# Side chains on a helical face of Dps

A lone tyrosine marks one end of this site on Dps, the non-specific DNA-binding protein from Bacteroidota. Beyond it, the helices display aliphatic side chains bordered by acidic and polar ones.

Target sequence: MIMETKEKTFVRLGFNQKDTSELIGQINLLISSYHVHYQKLRNFHWNVTGKDFFDLHEKFEELYDFSKVNIDDLAERVRVFGARPTATLHEYLAASKIAEPEGIPGPDDMVDQILTDFEILLSQMINVLETANDLGDVSTIDLVNSMVKQTEKYYWMFTSWLEEK

Starting minibinder, 90 residues: MSELERLYKEAKEILEELQEVEKDFPDDEYAEYLYKRAKEIIEKMEEVLSRFDGDDEEDENYARRVRVLIFLLKIKLKRLARKMEKRKKR

Here is the predicted structure of the unmutated complex.
């Protein structure tokens, strides 16, 4: 006989005994990459110089404010499943697919790096969406779809800033 | 739906291969194969999407993921093409 001392939150919310471990792992990977992206945006916000200062200074701040909200929403989603979100800087750096910048890049290189970050984030988001769909997890689908739409919008905006050929 | 789902899975595999190629460029023959295959998959997915009417909520969720995947594939394909052209200049 298996003794259950407490019913997990996600069981009370209608997630049966389906294995959520893959989804949790994918969300934690996304959290880790997002944190490196978040700190990169703050770095670029603080350090951008030149004639594009006002535009990029403002947009990098907008983005890291969005990243902060998205990270919190993802971490709390992991808590809903009764699991621990990845929560230390060491863990973020070890797991992240997004690389820290080296030195202080010029404005064009800053934007190129942010665009690469978006590509990595979008790839991780579609993996989350696929697994969430298989589990019938409508709330995760809705959450991550909103992140996809925002990321695609900023991708277009920054590509336009670079004057795509 | 089953056609789009099959194309989606194949496209994800190709995206992963393109990501590995970005790290370590393969021989020219494999690069040409991957380029051709990725281009074919993109075209097939775009054709299926052009006929999609969007009345089914489940199909719309799938179509959105496919559009993101096409977007990513096109980016990786452009980078692969540039690397292939630079190598041919020798």
């Amino acid at each position: 006989m298996i003794m259950e001392t407490k019913e997990k939150t996600f069981v009370r919310l209608g997630f049966n005994q389906k294995d959520t471990s893959e989804l949790i792992g994918q969300i934690n990977l996304l959290i880790s990459s997002y944190h490196v992206h978040y700190q990169k945006l703050r770095n670029f916000h603080w350090n951008v110089t030149g004639k594009d200062f006002f535009d990029l200074h403002e947009k990098f701040e907008e983005l890291y404010d969005f990243s902060k909200v998205n990270i919190d929403d993802l971490a709390e989603r992991v808590r809903v499943f009764g699991a621990r979100p990845t929560a230390t800087l060491h863990e973020y750096l070890a797991a992240s697919k997004i690389a820290e910048p080296e030195g202080i890049p010029g404005p064009d290189d800053m934007v190129d790096q942010i665009l690469t970050d978006f590509e990595i984030l979008l790839s991780q988001m579609i993996n989350v969406l696929e697994t969430a769909n298989d589990l019938g997890d409508v709330s995760t689908i809705d959450l991550v779809n909103s992140m996809v739409k925002q990321t695609e919008k900023y991708y277009w905006m920054f590509t336009s800033w670079l004057e795509e050929k | 739906m089953s056609e789009l789902e099959r194309l989606y899975k194949e496209a994800k595999e190709i995206l992963e291969e393109l990501q590995e190629v970005e790290k370590d460029f393969p021989d020219d023959e494999y690069a040409e194969y991957l380029y051709k295959r990725a281009k074919e998959i993109i075209e097939k997915m775009e054709e299926v999407l052009s006929r999609f009417d969007g009345d089914d909520e489940e199909d719309e969720n799938y179509a959105r993921r496919v559009r993101v995947l096409i977007f990513l594939l096109k980016i990786k394909l452009k980078r692969l093409a540039r690397k292939m052209e630079k190598r041919k200049k020798r």

All structures and outcomes here came from computer prediction, and none was confirmed by experiment. Each mutant was built on the running best and compared with it. Edits always refer to the binder.

## The middle of helix 3

The first mutant was N61Q/V68K. Binder Asn61 grazed target Asn145, while Val68 rested against target Leu122 and Ile126. Computed binding went down sharply, and no reliable pose emerged. Burying a lysine's charge among hydrocarbon side chains was a plausible cause, although the two edits could not be separated.

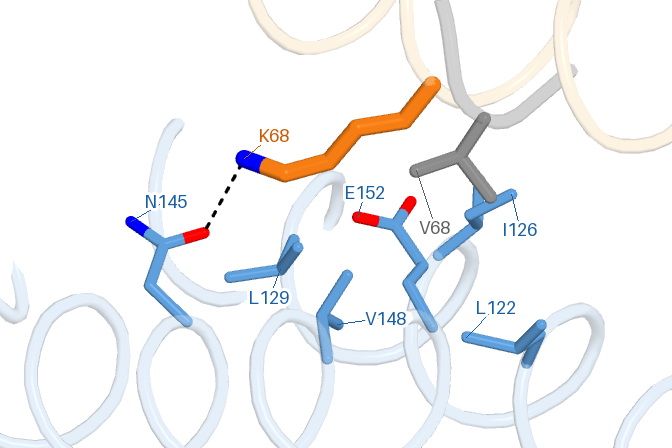
V68K near target Leu122, Ile126 and Val148, with the old side chain in gray, the new one in orange and target residues in blue. Dashes in these pictures mark polar contacts in a single prediction; the discussion ignores those that don't recur across predictions.

R65H/I75R changed Arg65, which lay against target Leu129 and Glu130, and Ile75, which touched target Glu119 and Tyr155. This pair came out far behind in the prediction, with its placement uncertain. Either edit could have disturbed the fit.

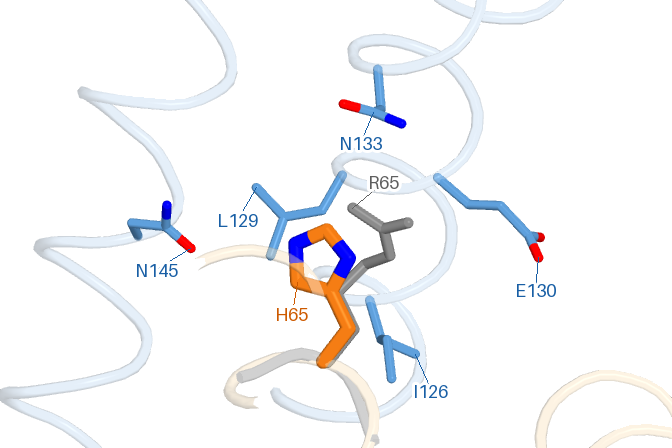
R65H with target Leu129, Glu130 and Asn133.

L72F replaced a leucine nestled among target Glu119, Leu122 and Ser123. The predicted effect was strongly negative, and the binder had no dependable docking position. Phenylalanine kept the hydrophobic character, so its larger, rigid ring was the likelier problem.

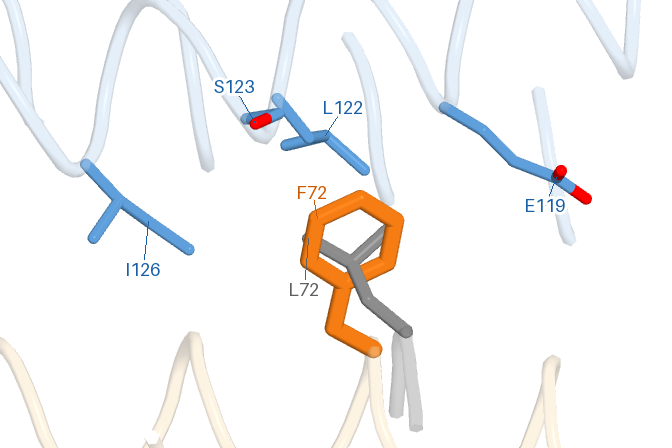
L72F among target Glu119, Leu122, Ser123 and Ile126.

V68Y exchanged the valine facing target Leu122 and Ile126 for tyrosine. Computed binding fell steeply, leaving no trustworthy pose. The ring may have been too bulky, and its hydroxyl, like the earlier lysine's amine, would have brought polarity to a greasy patch.

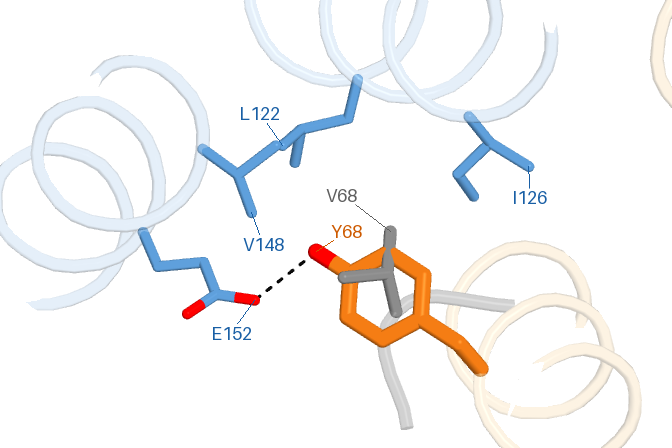
V68Y beside target Leu122, Ile126, Val148 and Glu152.

## Around target Glu119 and Tyr155

I75H altered the isoleucine touching target Glu119 and Tyr155. The prediction was essentially level, so the edit was not kept. His75 lay against Tyr155 and hydrogen-bonded to it, but no longer touched Glu119. Elsewhere, binder Asn61 gained a hydrogen bond to target Asn145, while binder Glu57 approached the like charge of target Asp142. These gains and costs may have cancelled.

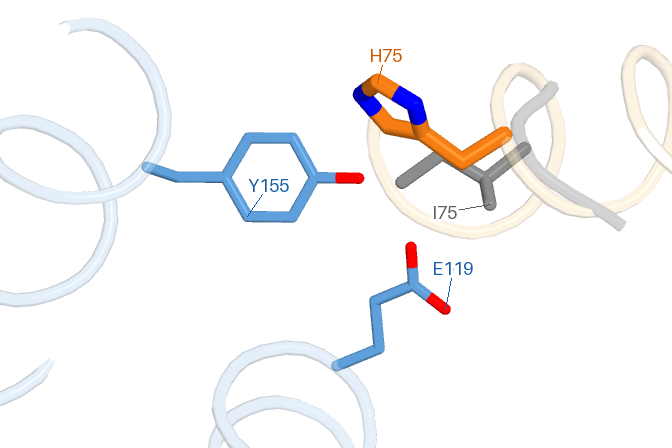
I75H next to target Glu119 and Tyr155.

L72R put arginine in place of the leucine contacting target Glu119, Leu122 and Ser123. It came out far behind in the prediction, without a credible pose. The nearby glutamate evidently did not compensate for a long, charged side chain. Together with the phenylalanine result, this suggested a snug space suited to leucine.

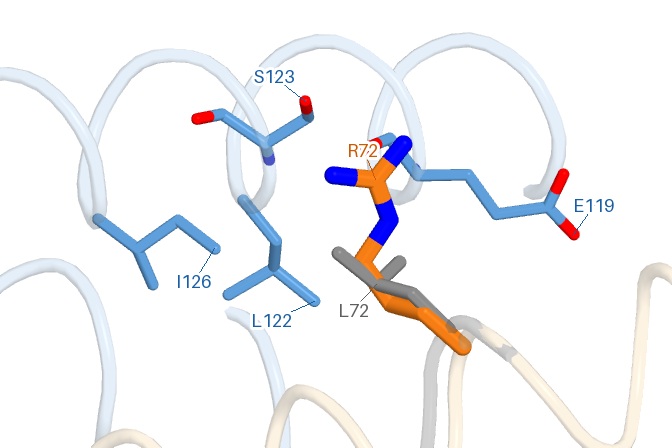
L72R laid onto the earlier design's pose, with target Glu119, Leu122, Ser123 and Ile126.

K12Q/R79V changed two basic residues. Lys12, on helix 1, formed a hydrogen bond to target Asn127 and a salt bridge with Glu130, while Arg79, on helix 3, paired with target Glu119. The predicted effect was large and negative, and the binding mode became uncertain. Losing positive charge opposite an acidic surface probably hurt, though neither edit was tested alone.

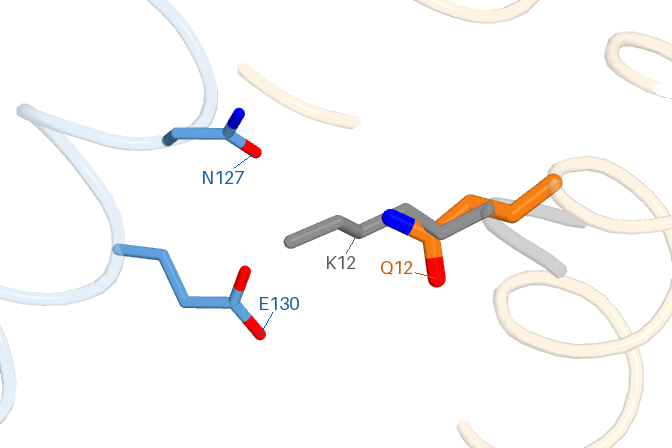
K12Q facing target Asn127 and Glu130.

K76I removed a helix 3 lysine that also formed a salt bridge with target Glu119. Computed binding hardly moved, and the starting design remained the running best. Ile76 made no lasting target contact, while binder Tyr8 settled against target Ile126. The bridge seemed dispensable, perhaps because Arg79 still offered the glutamate a partner.

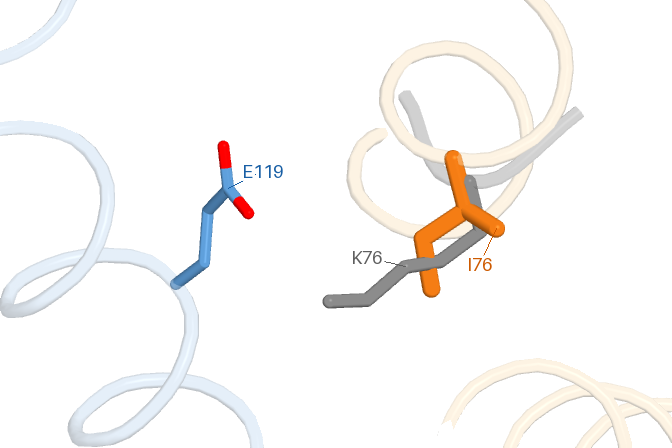
K76I near target Glu119.

## Around target Ile126 and Leu129

L69H swapped out a helix 3 leucine that leaned on target Ile126. Computed binding dropped heavily, and no convincing pose was found. An isoleucine side chain offers no hydrogen-bonding partner, so the polar imidazole was probably a poor substitute for a hydrocarbon contact.

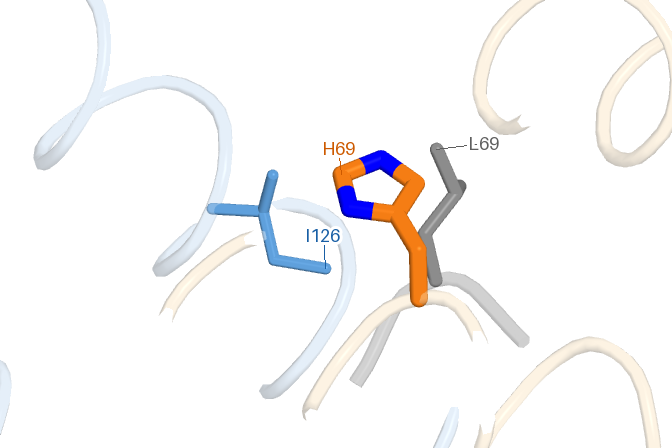
L69H opposite target Ile126.

R65Y replaced the arginine lying across target Leu129 and Glu130. The mutant came out behind in the prediction. Tyr65 hydrogen-bonded to the Leu129 backbone and touched Leu129 and Asn133, and binder Tyr8 met target Ile126. The Glu130 contact was gone, however. These contacts did not clearly explain the decline, though the ring may have fitted awkwardly.

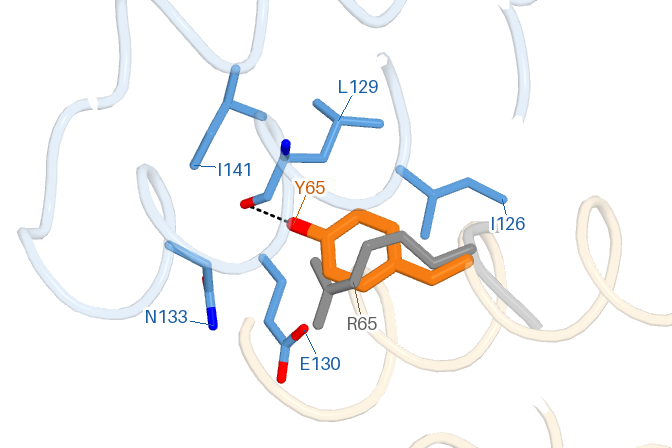
R65Y with target Leu129, Glu130 and Asn133.

V68L lengthened the side chain resting on target Leu122 and Ile126. The predicted effect was positive, and this became the running best. Leu68 kept both contacts and reached target Val148, while binder Gln19 gained a hydrogen bond to target Ser123. One extra carbon apparently filled the space better, without lysine's charge or tyrosine's bulk. Leucine also generally suits a helix better than valine does.

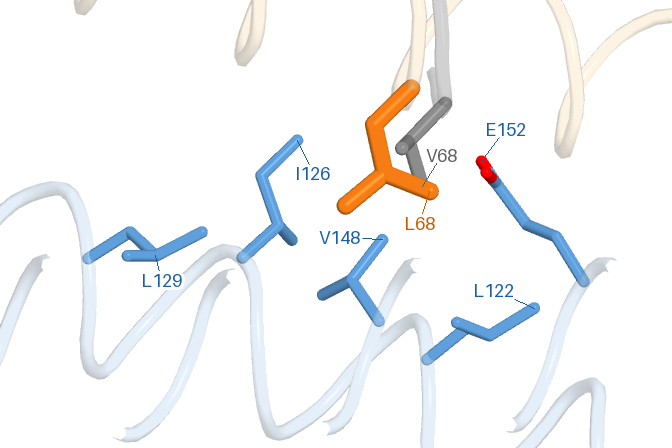
V68L among target Leu122, Ile126 and Val148.

K44R/R65I was made on that V68L background. Lys44, on helix 2, had no persistent target contact, and Arg65 touched target Leu129 and Glu130. Computed binding went up, and both edits were carried forward. Arg44 still did not engage the target, while Ile65 touched only Leu129. Binder Lys76 now also lay against target Glu119, but binder Leu68 lost contact with target Leu122, as did binder Phe71 with target Tyr155. A compact aliphatic residue may have suited Leu129 better than tyrosine had, although no mutant isolated R65I.

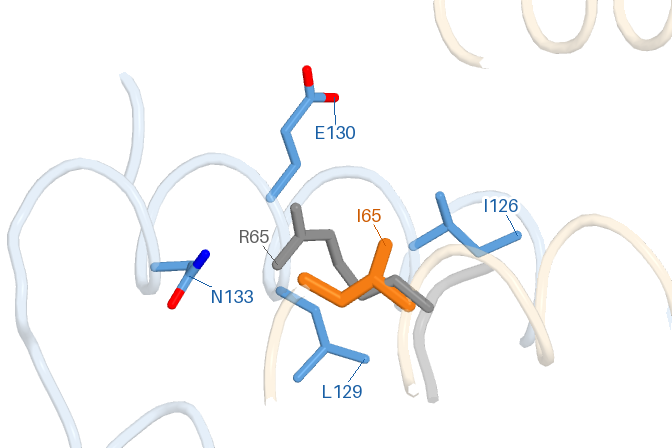
R65I beside target Leu129 and Glu130.

## Target Asn133 and the periphery

E58K reversed the charge of a glutamate near the start of helix 3 that only brushed target Asn133. It came out ahead in the prediction and became the running best. Lys58 lay against Asn133 and formed a backbone hydrogen bond with it, and binder Asn61 gained a hydrogen bond to the same residue. A positive charge near target Asp134 may also have helped, though no salt bridge appeared.

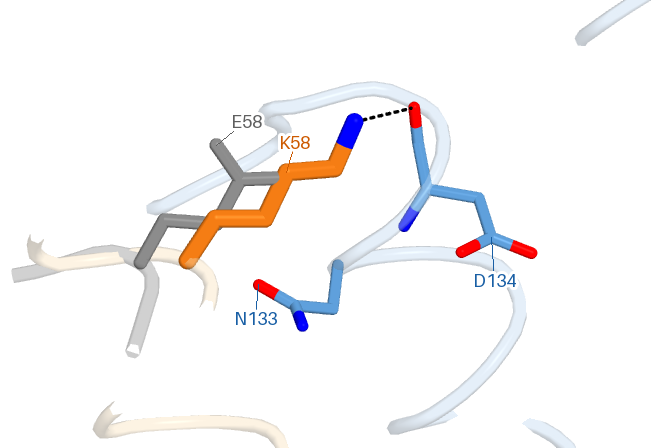
E58K near target Asn133 and Asp134.

E40R reversed the charge of a helix 2 glutamate with no stable target contact. The predicted effect was about neutral, and the edit was left out. Arg40 likewise found no partner, suggesting that added positive charge did little this far from the target.

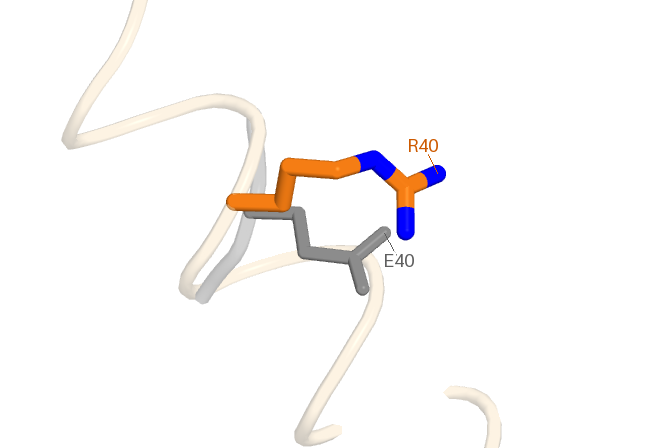
E40R, with no target residue close enough to be drawn.

N61S shortened the asparagine that by then hydrogen-bonded to target Asn133 and touched Ile141. Computed binding went down, so Asn61 stayed. Ser61 kept the hydrogen bond but lost Ile141. Binder Lys58 also lost its hold on Asn133, although binder Ile65 moved into contact with it. Asparagine's extra reach seemed to support this group of interactions.

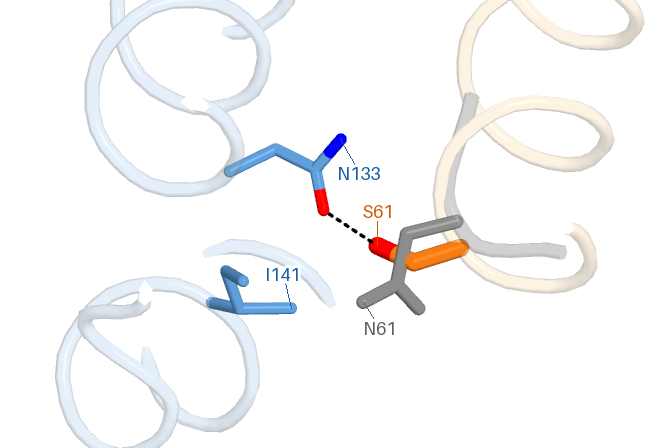
N61S with target Asn133 and Ile141.

## What this face of Dps wants

The best design overall carried K44R/E58K/R65I/V68L. It came out far ahead of the start in the prediction, with a confidently modelled interface.

Final sequence: MSELERLYKEAKEILEELQEVEKDFPDDEYAEYLYKRAKEIIERMEEVLSRFDGDDEKDENYARIVRLLIFLLKIKLKRLARKMEKRKKR

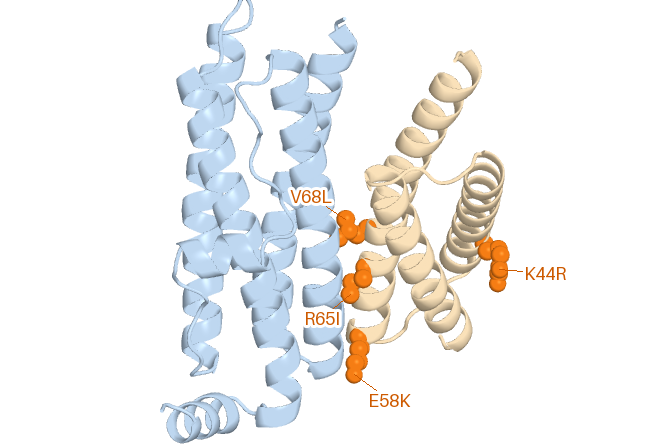
The final complex, with the target in pale blue, the binder in pale orange and side chains that differ from the start as orange spheres.

The predictions favored medium-sized aliphatic side chains along the middle of binder helix 3: Leu68 against target Ile126 and Val148, Leu69 against Ile126, and Leu72 against Glu119, Leu122 and Ser123. Ile65 covered target Leu129, though its benefit was seen only alongside K44R. Binder Phe71, never varied, ended up against target Leu122 and Glu152. Opposite target Tyr155, position 75 accepted isoleucine or histidine.

Around that core, the predictions favored basic and polar residues with partners in reach. Binder Lys12 paired with target Glu130, which binder Tyr8 also hydrogen-bonded to, and binder Arg79 paired with target Asp112 and Glu119. Binder Lys58 and Asn61 engaged target Asn133. Lys76 appeared replaceable when tested, and binder Glu22 remained near target Glu119 as an untested possible repulsion.

The predictions argued against aromatic rings at binder positions 65, 68, 69 and 72, charge in the hydrophobic center, a shorter side chain at 61, and removing Lys12 and Arg79 together.